Mutations in a nanobody designed against an ABC-three component system protein

The target was an ABC-three component systems C-terminal domain-containing protein from Sphingomonadales, possibly a single domain of the full protein.

Target sequence: MSKESDSSNRAIQVGATAGANVVGRDLVNINEASSLRDQNVKSLVLQLEQEIQDDQTKSQWIENLEFFNIDHIVDEIEGLEAKLDHAGRQKNIKLAMRHKEMFAKFLAKFSLYESAQILISKCLHEIHQGFEANVHPECEELSIAKIDKIIYNDVVSPIVSQYGFGAFSLDHGLVSGMTYWLADRCYVRWHS

Starting nanobody (VHH, 120 residues): QVQLQESGGGLVQPGGSLRLSCAASGSISSILIMGWYRQAPGKQREQVATIIVDDILRYADSVKGRFTISRDNAKNTVYLQMNSLKPEDTAVYYCNARSERNIFKGRGSWGQGTQVTVSS

Predicted starting complex, target first:
Amino acid sequence: MSKESDSSNRAIQVGATAGANVVGRDLVNINEASSLRDQNVKSLVLQLEQEIQDDQTKSQWIENLEFFNIDHIVDEIEGLEAKLDHAGRQKNIKLAMRHKEMFAKFLAKFSLYESAQILISKCLHEIHQGFEANVHPECEELSIAKIDKIIYNDVVSPIVSQYGFGAFSLDHGLVSGMTYWLADRCYVRWHS
Amino acid sequence: QVQLQESGGGLVQPGGSLRLSCAASGSISSILIMGWYRQAPGKQREQVATIIVDDILRYADSVKGRFTISRDNAKNTVYLQMNSLKPEDTAVYYCNARSERNIFKGRGSWGQGTQVTVSS
């Protein structure tokens, strides 16, 4: 299914399609495969720094980011607030909405740059895959507290560790915002 | 929903100036990007100038140095000051506003347009 073309042009997957203050800087020899992946991300962050310095902007979104333009229709509950309420997470709604807004602003700013679009699309696809692999199989069997530990340890923190440096200034709040932004589009959820 | 109302278009001689206004109303707290697009007869709509949250500004190369986008948050209004106008600036100018659900180019809310004609 994919696709298509137009002015917006509008629209696929992750490309096999992607520090010192970050744990693991000193573990180089046990993370050689992870080091190669980190080099690919580092190259993109360095490109982003150059694009920002040169004011080199892109007017259209790449296809992998436009993938999220269409909601992933897997349930009938519309909107992040309703999804959190349905999942018994009412006390999280205000903070979740604020984190979603933080990411939406980040996306509006950084989508000017092609390398940032690639980095954002890698993060969003990895979060979607992380929920499918680690959260959805367990969410009927485990408590909210245990599911939150899985989300933090197996989905959010790995993204921060891999991507959260340089000009791409990604932190736990922004990655949580990505999660909530995806939930608003039905790519992730906290219930079966 | 966001409603947009443009004003300020008209007929002007080459070298003249116009100031376009776009007033936003409705669900305006979620707007992240506002801007101006234009469409000449027989051509596709093209970006002229946008203002992105935190006052990040973008301009088409053809208008840099001549046009200035700005906003008045108290009035929820975005302006396009157009100086040194040329016949090739003749077009219908459209205001656009995009929120987080409609952040993609070509989406969001559009005004009905205001005609700008530059001729001697």

The site was largely helical. It included target residues L65, E66 and N69, the stretch from K100 to S111, and W181, D184 and R185, with loop residues such as T57, W61, D71 and L112 alongside. Numbering is sequential along each chain and follows no antibody scheme. All structures and binding outcomes were computed, and none was measured. Each step mutated the template, the best nanobody up to that point. Mutations came in pairs, so their separate effects could only be inferred.

Step 1, V53Q/G106V, gave a large predicted loss. In CDR2, V53 had rested against target K105 and K109, whereas glutamine hydrogen bonded to target E101 and K105. Binder I52 lost target A108 and L112, suggesting that the new polar bonds came at the cost of hydrophobic packing. CDR3 position 106 had no stable contact in either form.

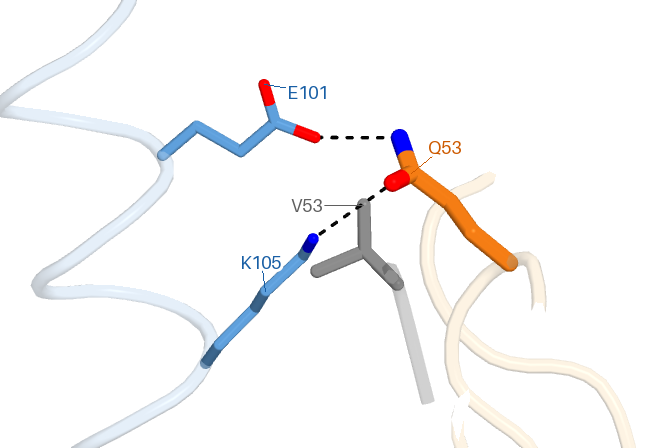
V53Q near target E101 and K105, with the old binder overlaid on the new pose, the old side chain gray, the new one orange and target residues blue. Throughout, dashed lines are the polar contacts of just the one model drawn; the text follows the consensus of the predictions, so the two can differ.

Step 2, D54I/G106H, was predicted to weaken binding. CDR2 residue D54 had formed a salt bridge with target K109, but isoleucine kept no lasting contact, and position 106 again made none. Losing the charge pair was a possible cause.

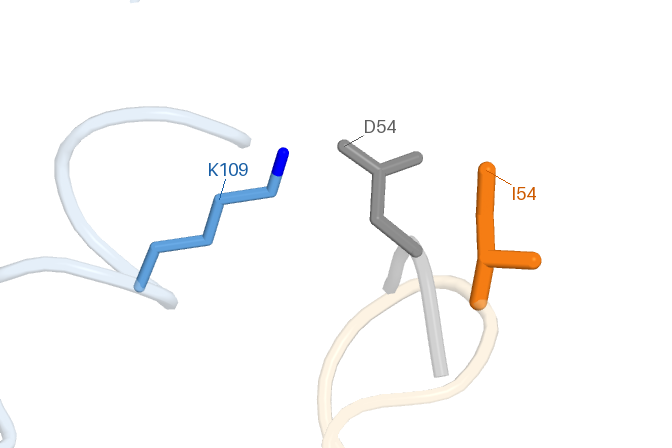
D54I with target K109.

Step 3, R98Q/F104L, left predicted binding about the same. CDR3 position 98 did not engage the target before or after. Leucine at 104, in the same loop, retained target W61 and N69 but gave up E66, so a smaller hydrophobic side chain appeared adequate here.

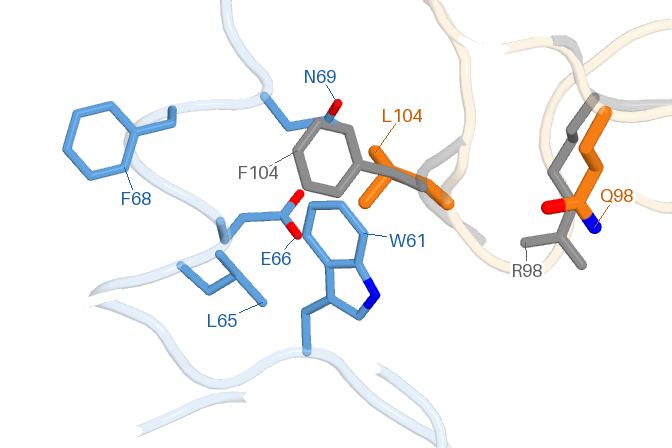
R98Q/F104L with target W61, L65, E66, F68 and N69.

Step 4, I56L/R58P, produced a much poorer predicted binder. Binder position 56 lost target K109, while proline at 58 still met target L112. The pose shifted, bringing binder D55 and L57 into contact and separating binder I52 from target L112. Proline, which restricts the backbone, may have distorted CDR2.

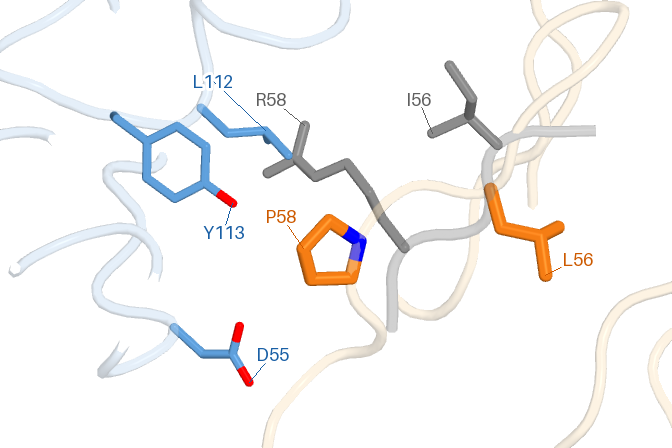
I56L/R58P, with the old binder overlaid on the new pose, near target D55, L112 and Y113.

Step 5, D54E/K105Y, made little predicted difference. Tyrosine at CDR3 position 105 lay against target S59, which lysine had only grazed. E54 lost the salt bridge to target K109. Either that bridge was dispensable, making it an incomplete explanation for step 2, or the tyrosine compensated.

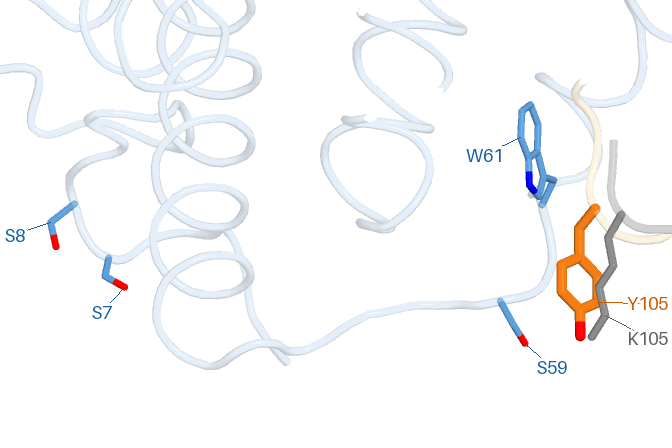
K105Y with target S7, S8, S59 and W61.

Step 6, F104L/K105G, was roughly neutral for predicted binding. Binder L104 now sat among target W61, L65, L107 and W181, while G105 brushed W61, E66 and N69. Glycine's flexibility may have let leucine reach these hydrophobic neighbours, though with no net benefit.

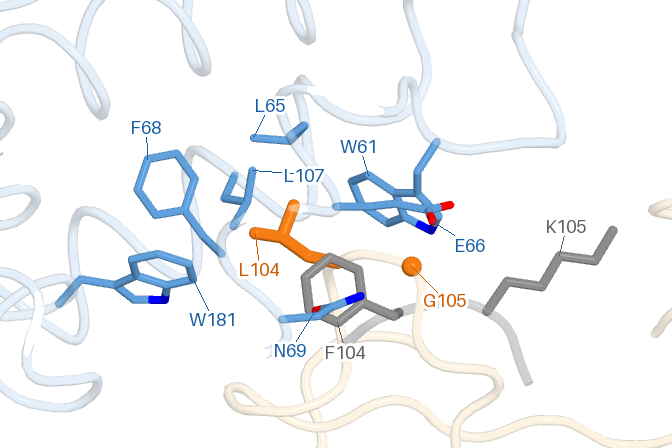
F104L/K105G with target W61, L65, E66, F68, N69, L107 and W181.

Step 7, S30G/R58H, was predicted to strengthen binding. R58 had contacted only target L112. Histidine kept that contact and also lay against target T57, forming a hydrogen bond with it, and binder K64 gained a salt bridge to target D55. The compact polar ring plausibly suited this loop better than a long cation. CDR1 position 30 had no stable contact, although an indirect effect remained possible. Both mutations entered the template.

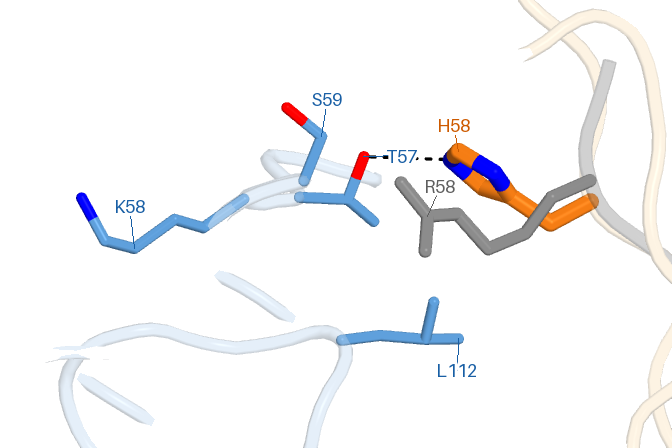
R58H with target T57, K58, S59 and L112.

Step 8, V53T/F104L, brought a large predicted loss. T53 retained valine's contacts with target K105 and K109. Binder F104 had spanned target W61, L65, E66 and N69 in the new template, and leucine kept only W61. Because F104L had been tolerated in earlier pairs, either the new template depended more on the ring or threonine's hydroxyl was costly.

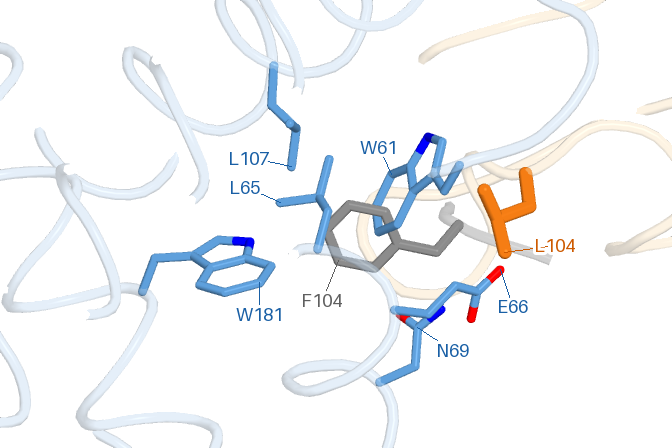
F104L with target W61, L65, E66, N69, L107 and W181.

Step 9, V53I/I103F, was predicted to weaken binding greatly. CDR3 residue F103 met the same target residues as isoleucine had, W61, L107 and A108. However, I53 lost target K105 and K109, and binder I52 lost A108, K109 and L112. Added bulk at either mutated position may have displaced CDR2.

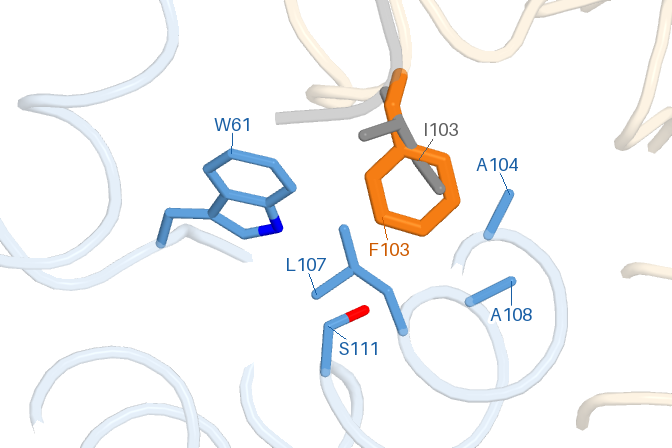
I103F with target W61, A104, L107, A108 and S111.

Step 10, V53L/E100D, yielded a better predicted binder. L53 kept target K105 but not K109. In CDR3, D100 preserved the interactions E100 had in the template: contact with target A104, a hydrogen bond to W181, and a salt bridge and backbone hydrogen bond to R185. It stayed near the like-charged target D184 and no longer packed against W181. The shorter acid may have fitted more comfortably, but no new contact explained the gain. Both mutations were carried forward.

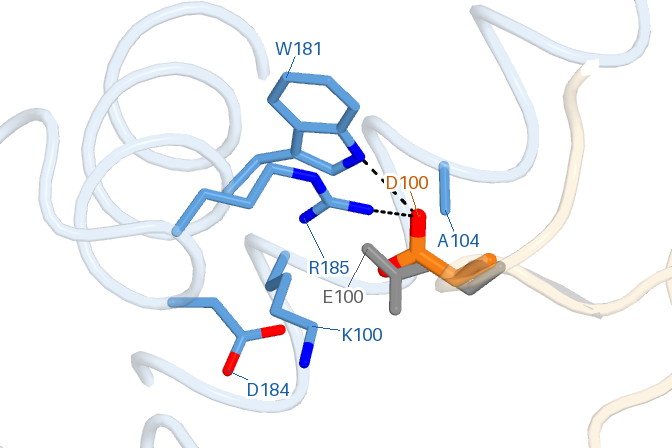
E100D with target K100, A104, W181, D184 and R185.

Step 11, I103L/F104L, gave a far poorer predicted binder. L103 retained isoleucine's nonpolar contacts but lost the backbone hydrogen bond to target W61. L104 kept target E66 and N69 while losing W61 and L65. Side-chain shape therefore seemed to matter around W61, since both replacements were still hydrophobic.

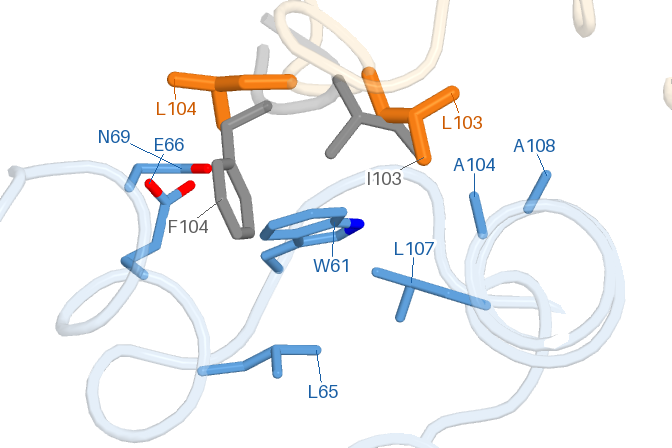
I103L/F104L with target W61, L65, E66, N69, A104, L107 and A108.

Step 12, I52D/R101W, caused a large predicted loss. I52 had covered target A108 and L112, and CDR3 residue R101 had formed salt bridges with target D71 and D184. The mutant could not be placed reliably, so its contacts were unknown. Putting a charge on a nonpolar patch or removing the acids' partner could each have been responsible.

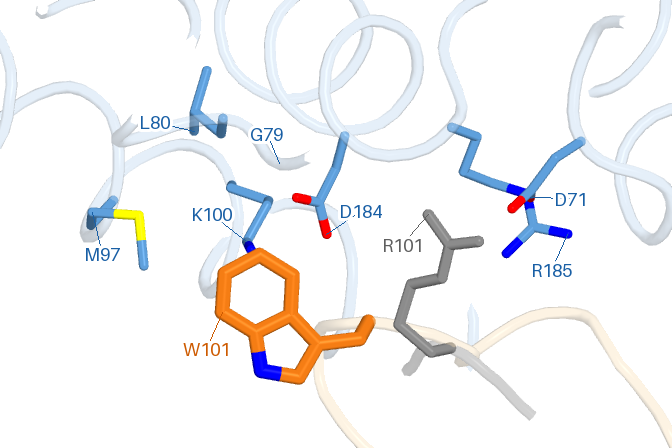
R101W with target D71, G79, L80, M97, K100, D184 and R185.

Step 13, L53S/D100H, was predicted to weaken binding sharply. Serine only skimmed target K105, where leucine had packed. H100 lay against target E101 and A104, without aspartate's bonds to W181 and R185. Both the smaller nonpolar surface and the missing negative charge probably hurt.

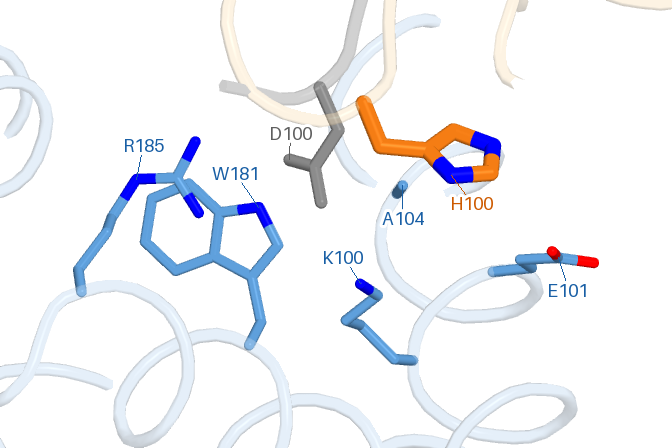
D100H with target K100, E101, A104, W181 and R185.

Step 14, I33M/D100L, led to a large predicted loss. CDR1 residue I33 had touched target A108, and leucine at 100 could not supply aspartate's polar side-chain bonds. The modelled complex was too uncertain to show what replaced these contacts.

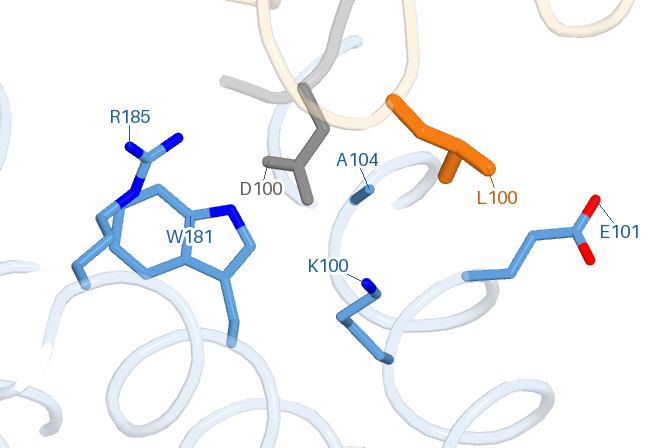
D100L with target K100, E101, A104, W181 and R185.

Step 15, I52T/D100N, made a much poorer predicted binder. Again no dependable binding position emerged. Asparagine resembles aspartate in size but cannot form the salt bridge to target R185, consistent with a need for an acid. Threonine also offered less hydrophobic surface to target A108 and L112, so the cause remained ambiguous.

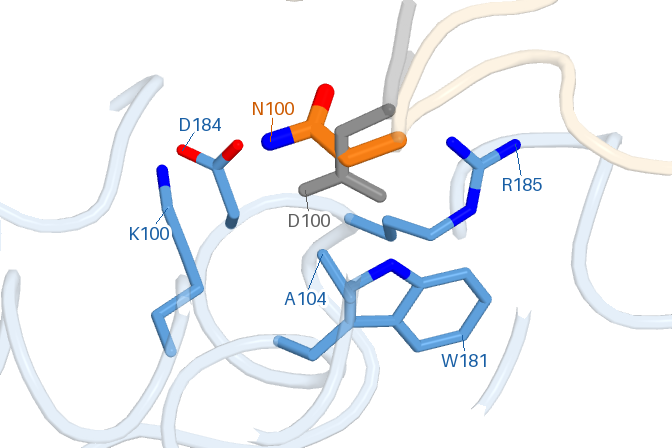
D100N with target K100, A104, W181, D184 and R185.

Step 16, H58K/R107G, gave a predicted loss. K58 kept target L112 and formed a salt bridge with target D55, but lost histidine's hydrogen bond and packing with T57. CDR3 position 107 gave up only a marginal contact with target N69. Together with step 7, this suggested that reaching T57 was worth more than a positive charge at 58.

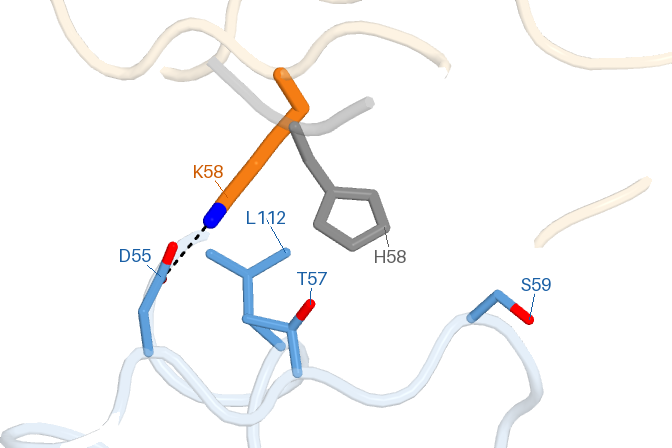
H58K with target D55, T57, S59 and L112.

The best design was the template from step 10, carrying S30G/V53L/R58H/E100D. It was a far better predicted binder than the starting nanobody, and its interface was modelled with confidence.

Final nanobody: QVQLQESGGGLVQPGGSLRLSCAASGSISGILIMGWYRQAPGKQREQVATIILDDILHYADSVKGRFTISRDNAKNTVYLQMNSLKPEDTAVYYCNARSDRNIFKGRGSWGQGTQVTVSS

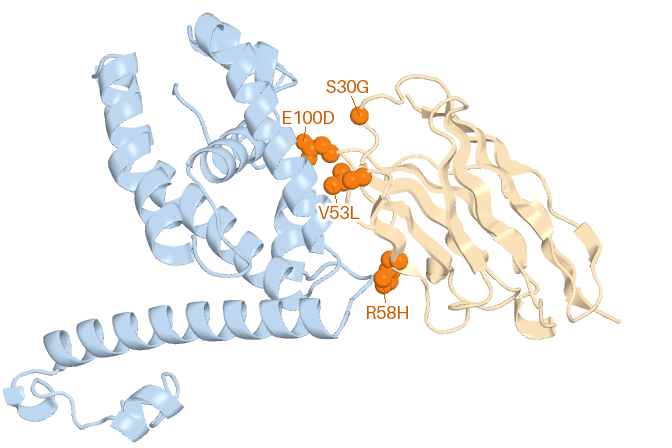
The whole final complex, with the target pale blue, the binder pale orange and side chains that differ from the start as orange spheres.

Within the limits of paired mutations, the predictions favored a CDR3 that matched both the charged and the hydrophobic parts of the site. That meant an acid at binder position 100 for target W181 and R185, arginine at 101 for target D71 and D184, and I103 and F104 around target W61. Along the target helix they favored nonpolar side chains, with binder L32 and I33 over A104 and A108, I52 over A108 and L112, L53 against K105 and I56 against K109. Histidine was preferred at binder position 58, where it reached target T57.

The predictions argued against removing the charges at binder positions 100 and 101, placing polar residues at 52 or 53, and introducing proline at 58. Even conservative hydrophobic swaps at 53, 103 and 104 often accompanied predicted losses, so this site appeared to need the matching shape as well as the matching chemistry.